How do you grip a patch of protein that is part grease and part charge? The site here, on 8-oxo-dGTP diphosphatase from Alteromonadales, mixes hydrophobic side chains along strands and a helix with loop backbone and charged groups. A binder has to cover the oily parts without cutting the polar ones off from water and leaving them unpartnered.

The target sequence is: MTVKIIHVAVGVVINEMGQVLIAKRAHNQHQGGLWEFPGGKVEPGEPVFDALVREFAEEVDLRILNAVPLQQIKHDYGDKHVFLDVWLSRQPSASSNSLCVAYEGKARGKENQKIAWVNINDLDNYAFPEANGEIIERIKKLDI

The starting design, a 78-residue minibinder, is: NEEEEEESGELSEERLREILIELIRLAIEAKVDVGEVIWIFERLVAEGYYKQIRFLLRLMRWEARKERRREEEEEEEQ

In silico complex, binder last:
Amino acid sequence: MTVKIIHVAVGVVINEMGQVLIAKRAHNQHQGGLWEFPGGKVEPGEPVFDALVREFAEEVDLRILNAVPLQQIKHDYGDKHVFLDVWLSRQPSASSNSLCVAYEGKARGKENQKIAWVNINDLDNYAFPEANGEIIERIKKLDI
Amino acid sequence: NEEEEEESGELSEERLREILIELIRLAIEAKVDVGEVIWIFERLVAEGYYKQIRFLLRLMRWEARKERRREEEEEEEQ
């Protein structure tokens, strides 16, 4: 049995207000509304950070300038293994004198997604795939 | 100019050791898991993400300052 390993870049983007960006793809809107963190497959030979930048520009019109690793999650889906490579791009508050720009732009769904900025304490009000549960738990540990 | 060049530029082993030591100190001050910060740093070094190493340092400085403000506010409320 041949098992495929799929490397997926996932972005946890947090704005100056401490809110997390989530999106709902058009096909998920018909199934009772599963949300997700933007991202996508890392292409062969592509650095994972470049994949993150590309996917955010394509999906939500954001330019990720800086991010750091947050979490690595491996899930077994039978004939494939999905490696979720989660990165954090957190915009510090605007009152900081040493500006640390994490991203630029105004998020919008470029592929007919719904976009939401949600408070971390409200994430439990949104339905996510089970695979993202560990990501949500990690986000809750961030000091916002 | 120097900050722009350092943002993408390679970091010497000596500078990397200095950054790691500071990151550990900052993680303790910010009450962030030291092991997680070390894991992030080591991955960024191994993959050559020097811009992200500099970003991590700035982020941890911000986290430490934020924790200091919270402690000061708690003292004022007592």

The binder meets the target with its second and third helices and the loop between them. Each design below makes one change to the binder, starting from the best design so far. All structures and outcomes here come from computation, and none from experiment.

With F to Q at position 55, is the binder predicted to hold the target less or more avidly than the starting design?

Result: Far less avidly. The binder's F55, on the third helix, rests against target N66, A67, V68, C100 and A102. With glutamine, no reliable binding pose emerges. A flexible amide is probably a poor substitute for a flat ring on this largely nonpolar patch.

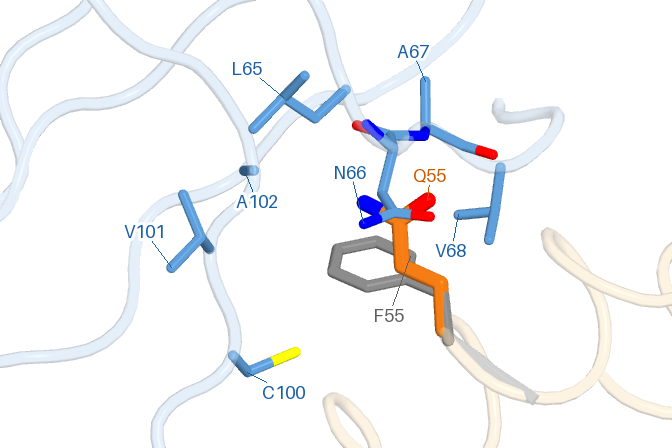
F to Q at position 55, overlaid on the earlier pose near target N66, V68, C100 and A102, with the old side chain gray, the new one orange and target residues blue. In every panel, a dashed line is a polar contact in that particular model; the text counts only contacts that most of the models share.

If we built the design with R to L at position 43, would we expect it to beat the best design so far?

Result: Probably not; it is predicted to fall far short. From the second helix, the binder's R43 lies against target P69 and W87 and forms a salt bridge with target D85. Leucine cannot make that charge pair, which may be why the complex has no convincing arrangement.

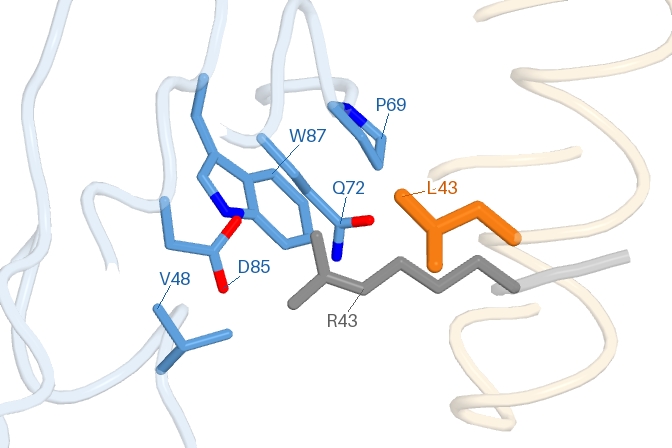
R to L at position 43, with target P69, D85 and W87.

Is predicted binding lower or higher after Q to L at position 52?

Result: Much lower. The binder's Q52, on the third helix, leans on target F49. Leucine might seem a natural partner for that ring, yet the binder's placement becomes uncertain. The old contact alone does not explain this, though the amide's polarity may matter.

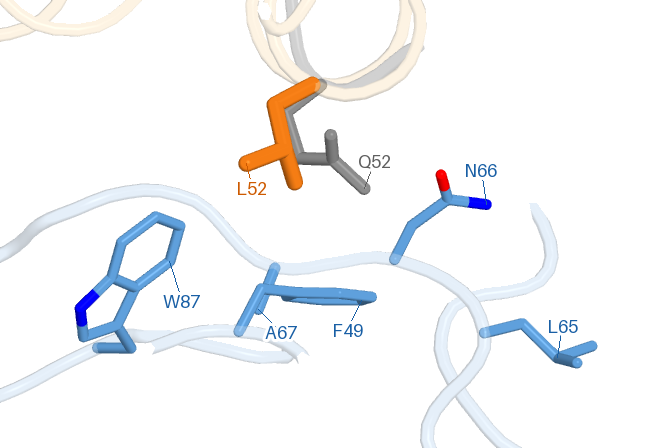
Q to L at position 52, overlaid on the earlier pose near target F49, L65 and N66.

Following F to N at position 55, how does the modelled binding compare with the best design so far?

Result: It is far worse. Asparagine is polar like glutamine and shorter still, and again no dependable pose appears. It presumably cannot cover the surface that the binder's ring spans between target V68 and C100.

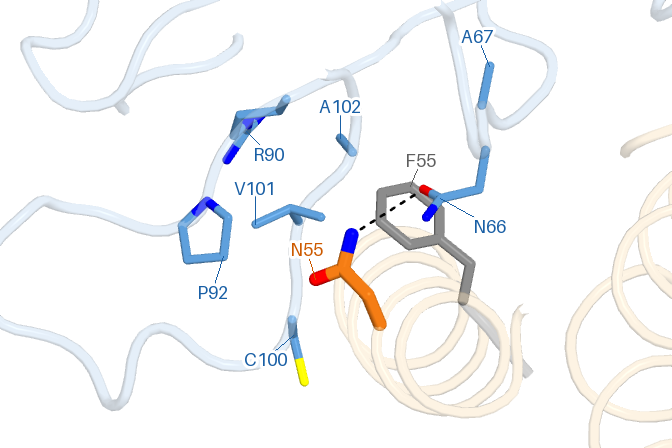
F to N at position 55, with target N66, A67, C100 and A102.

In the model, does K to L at position 51 tighten or loosen the complex?

Result: It loosens it greatly. The binder's K51, on the third helix, hydrogen-bonds to the backbone of target L65. With leucine, the docking is unresolved. Length, charge and polarity all change together, so the spot may simply suit a long, water-friendly side chain.

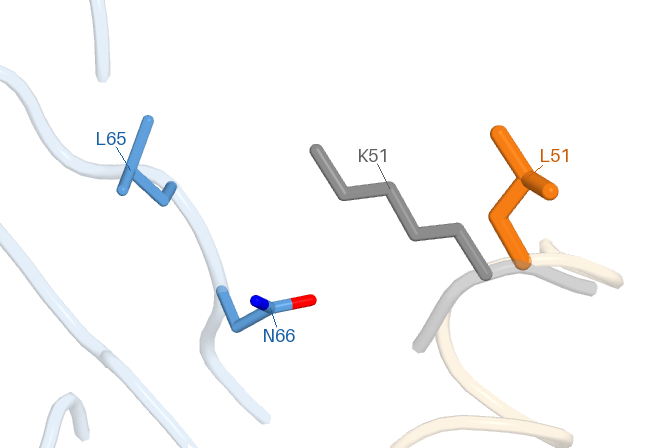
K to L at position 51, with target L65 and N66.

Is R to M at position 43 bad news for predicted binding?

Result: Yes, very bad news. Methionine resembles arginine's long, flexible stem but lacks its charged tip, and it yields no trustworthy pose. This suggests that reach and greasiness cannot replace the pairing with target D85.

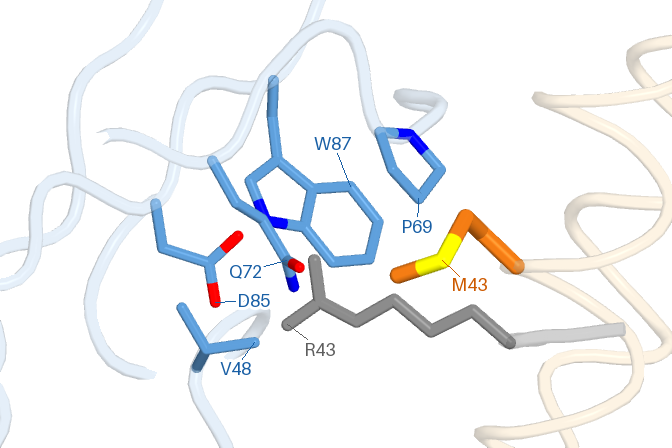
R to M at position 43, with target P69, D85 and W87.

With Y to H at position 49, should we expect less or more avid binding than from the best design so far?

Result: Less avid. In the binder's connecting loop, Y49 hydrogen-bonds to the backbone of target V48 and F49 and presses against target F49 and W87. Histidine only grazes target V48. The smaller, more polar ring likely gives up useful hydrophobic contact with the two aromatic residues.

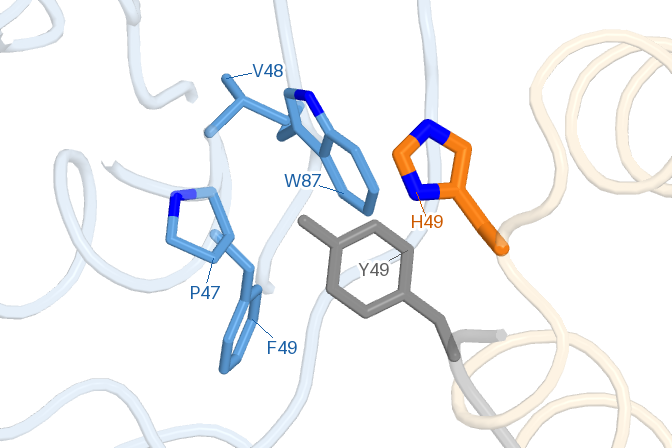
Y to H at position 49, with target V48, F49 and W87.

Would a design with L to D at position 44 be expected to outdo the best design so far?

Result: Probably not; the prediction puts it far behind. The binder's L44, on the second helix, nestles against target P69 and W87. With aspartate, no clear binding mode remains. Burying a carboxylate against those rings would strip away its water and offer little in return.

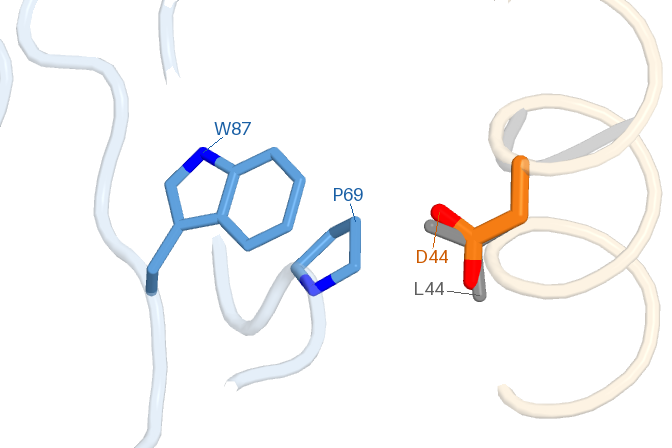
L to D at position 44, overlaid on the earlier pose near target P69 and W87.

Does computed binding go down or up after R to I at position 43?

Result: Sharply down. Isoleucine, like leucine and methionine, leaves the pose in doubt. These side chains differ in shape but are all uncharged, which strengthens the inference that the salt bridge to target D85 matters.

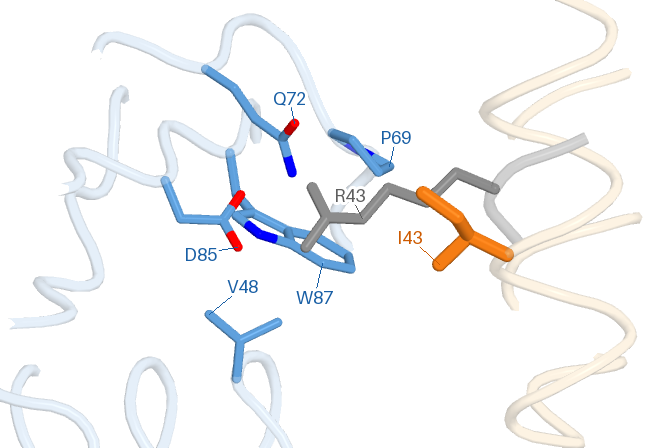
R to I at position 43, with target P69, D85 and W87.

After L to I at position 56, how does the binder measure up to the best design so far?

Result: It is predicted to bind far worse. The binder's L56, on the third helix, touches target V68, while the isoleucine version finds no settled pose. The two residues are isomers, so shape is the likely issue. Branching next to the backbone could spoil the fit or strain the helix.

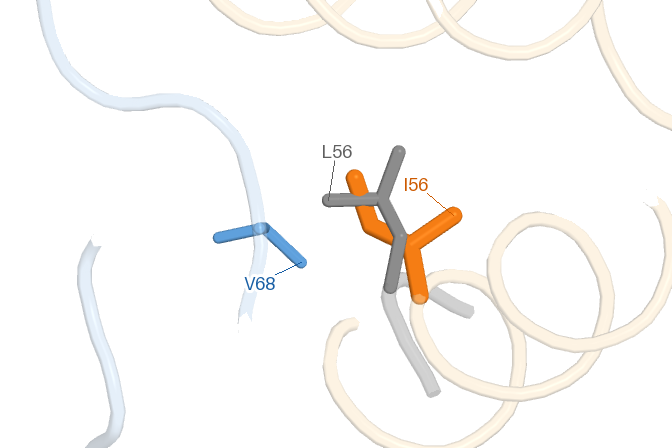
L to I at position 56, with target V68.

Does Y to L at position 49 make the modelled complex tighter or looser?

Result: Tighter. Leucine gives up tyrosine's hydrogen bonds to the target backbone but keeps the packing against target F49 and W87. Taken with the histidine design, this suggests that hydrophobic contact is what counts here.

The neighbors shift too. The binder's Q52 gains hydrogen bonds to target N66 and the backbone of target L65, and its I40 reaches target V68. Meanwhile, binder R43 parts from target W87, and binder F55 from target A67. This becomes the best design so far, and L49 carries forward.

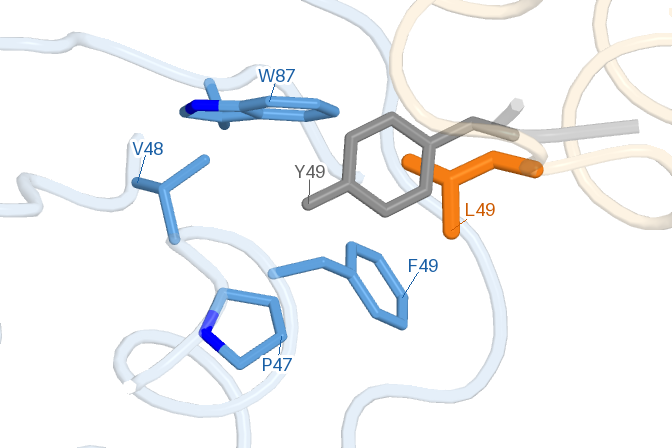
Y to L at position 49, with target V48, F49 and W87.

Does E to M at position 47 spell trouble for predicted binding?

Result: No, it's good news. The binder's E47, on the second helix, only brushes target V48, whereas methionine settles against both V48 and W87 of the target. A flexible, nonpolar side chain plausibly suits this oily surface better than a carboxylate does. The best design so far now carries M47 and L49.

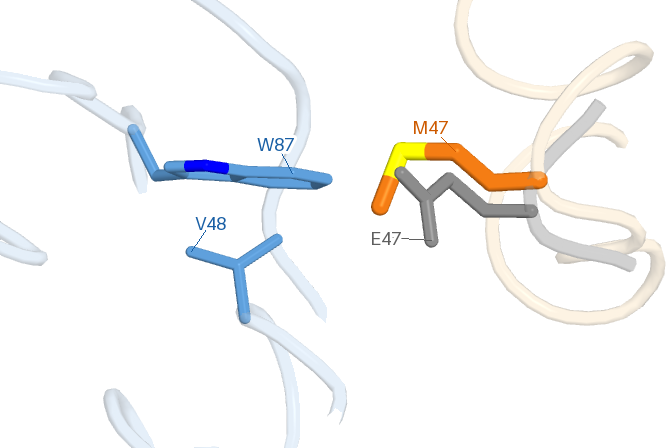
E to M at position 47, with target V48 and W87.

With F to M at position 55, is the binder modelled as less or more avid than the best design so far?

Result: Much less avid. The binder's ring at this stage contacts target N66, V68, C100 and A102. Methionine keeps the position hydrophobic, yet produces no credible pose. Together with the two amides, it suggests that this patch needs the breadth and rigidity of the ring.

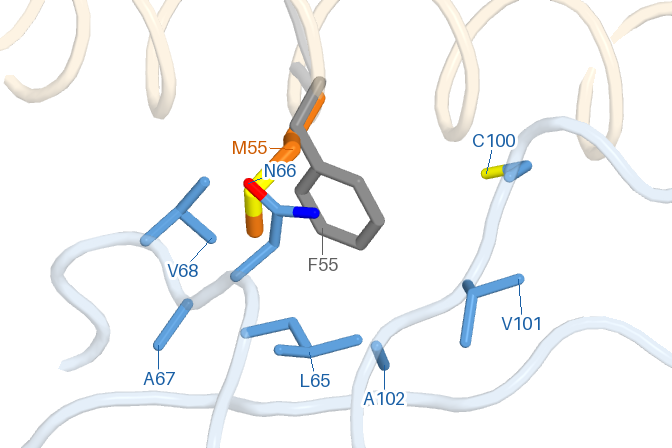
F to M at position 55, overlaid on the earlier pose near target N66, V68, C100 and A102.

Supposing we made L to I at position 59, would the design be expected to overtake the best design so far?

Result: Probably not; it is computed to trail by a wide margin. On the third helix, the binder's L59 skims target R90, P92 and C100, and isoleucine skims only R90. Binder I40 loses contact with target V68, and binder R58 with target C100, while binder K66 moves away from the like-charged target R90. These modest shifts do not fully explain the drop, though branching near the helix backbone may again be a problem.

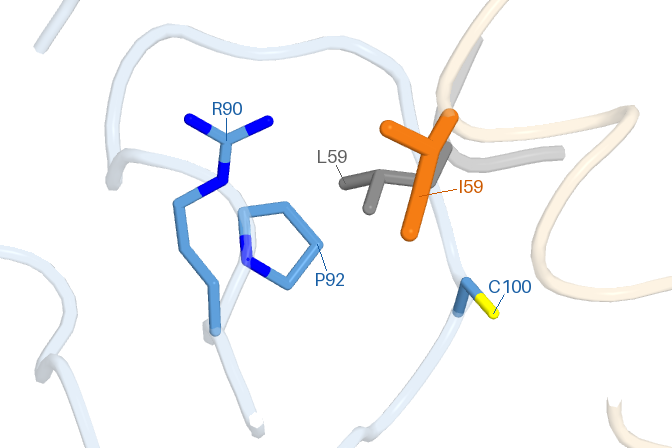
L to I at position 59, with target R90, P92 and C100.

Is the expected binding lower or higher after I to A at position 40?

Result: Higher. The binder's I40, on the second helix, contacts target V68 and P69, and alanine keeps only P69. Elsewhere, binder E36 gains a salt bridge with target K141, while binder R70 loses one with target D143. The smaller, helix-friendly residue may let the helix seat more comfortably, though the contacts do not settle the cause. A40 joins M47 and L49 in the best design so far.

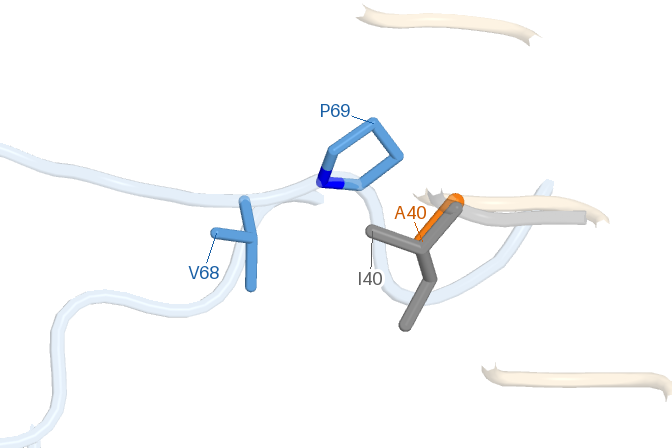
I to A at position 40, with target V68 and P69.

Following K to N at position 66, where does the binder stand against the best design so far?

Result: It is predicted to bind comparably. The binder's K66, on the third helix, sits near target R90, another positive charge. Asparagine removes that pairing but makes no lasting contact of its own. Any repulsion is apparently mild, and the lysine stays.

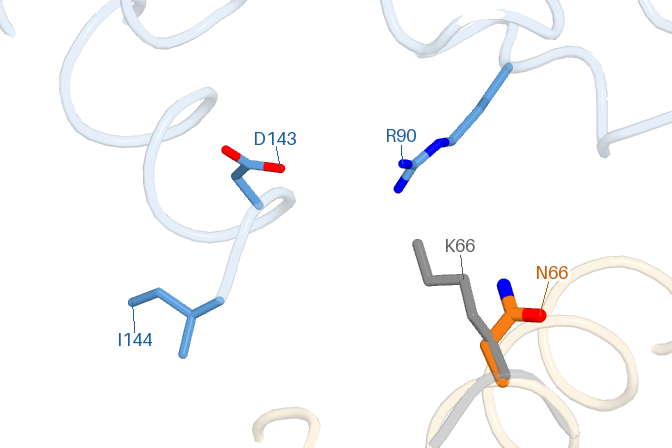
K to N at position 66, with target R90 and D143.

In the model, does K to R at position 51 strengthen or weaken the complex?

Result: Neither; it is about the same. Lysine's hydrogen bond to the backbone of target L65 gives way to arginine's glancing contact with target L65 and N66. That bond therefore seems dispensable. Since leucine fares so badly here, a long, positive side chain may be what matters. The binder keeps K51.

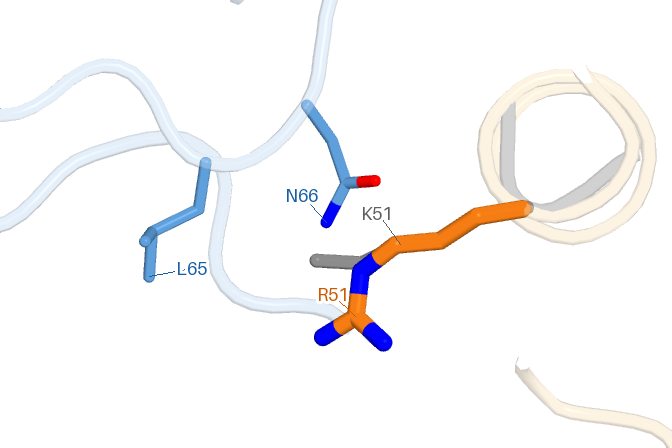
K to R at position 51, with target L65 and N66.

Is Q to Y at position 52 bad news for the computed binding?

Result: Yes, and badly so. The binder's Q52 now rests on target F49 while hydrogen-bonding to target N66 and the backbone of target L65. With tyrosine, no well-defined complex emerges. Neither it nor leucine can copy the amide, which suggests that this spot needs a slim side chain with a polar tip.

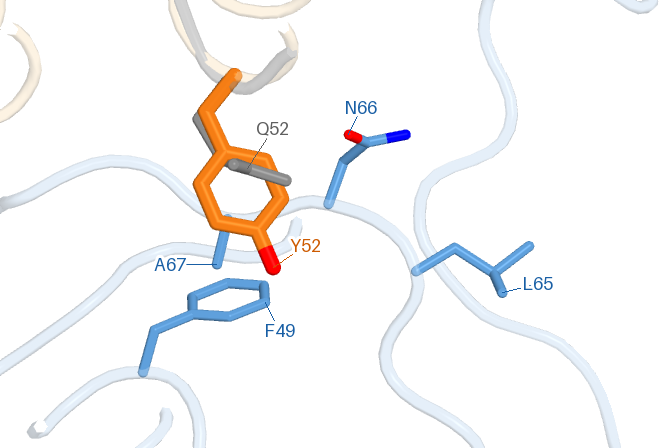
Q to Y at position 52, overlaid on the earlier pose near target F49, L65 and N66.

The best design overall carries three changes: I to A at position 40, E to M at position 47 and Y to L at position 49. It is predicted to bind far better than the starting design, and its interface is modelled with confidence.

Its sequence is: NEEEEEESGELSEERLREILIELIRLAIEAKVDVGEVIWAFERLVAMGLYKQIRFLLRLMRWEARKERRREEEEEEEQ

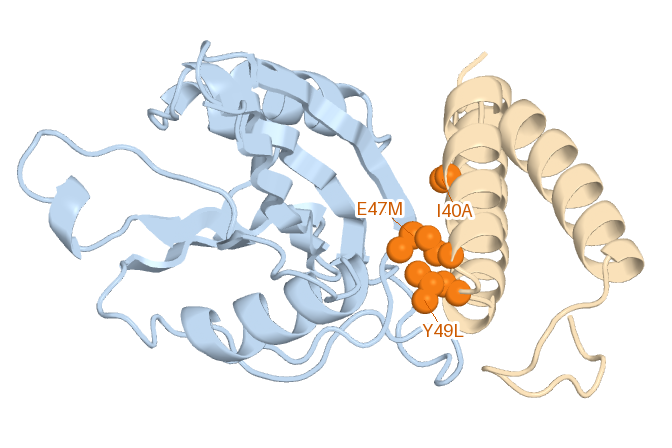
The final complex, with the target pale blue, the binder pale orange and the side chains that differ from the start shown as orange spheres.

So what does this target want? The predictions favor hydrophobic cover for target W87, supplied in the final design by the binder's L44, M47 and L49, and a small alanine at binder position 40 beside target P69. On the binder's third helix, they favor the ring of F55 across target N66, V68, C100 and A102, with leucines at positions 56 and 59.

They also favor well-placed polar groups: binder R43 paired with target D85, binder Q52 bonded to target L65 and N66, and lysine or arginine at binder position 51. Binder position 66 accepts either lysine or asparagine. The binder's W39 packs along target P69 to Q72, its W62 against target R90 and P92, and its E36 and E63 form salt bridges, but these four positions are untested.

In the binder, the predictions argue against aspartate at 44, histidine at 49, amides or methionine at 55, and isoleucine at 56 or 59. They also warn against trading the polar side chains at 43, 51 and 52 for greasy ones. Extra hydrophobic surface appears to pay only where it meets an oily patch and leaves those polar groups in place.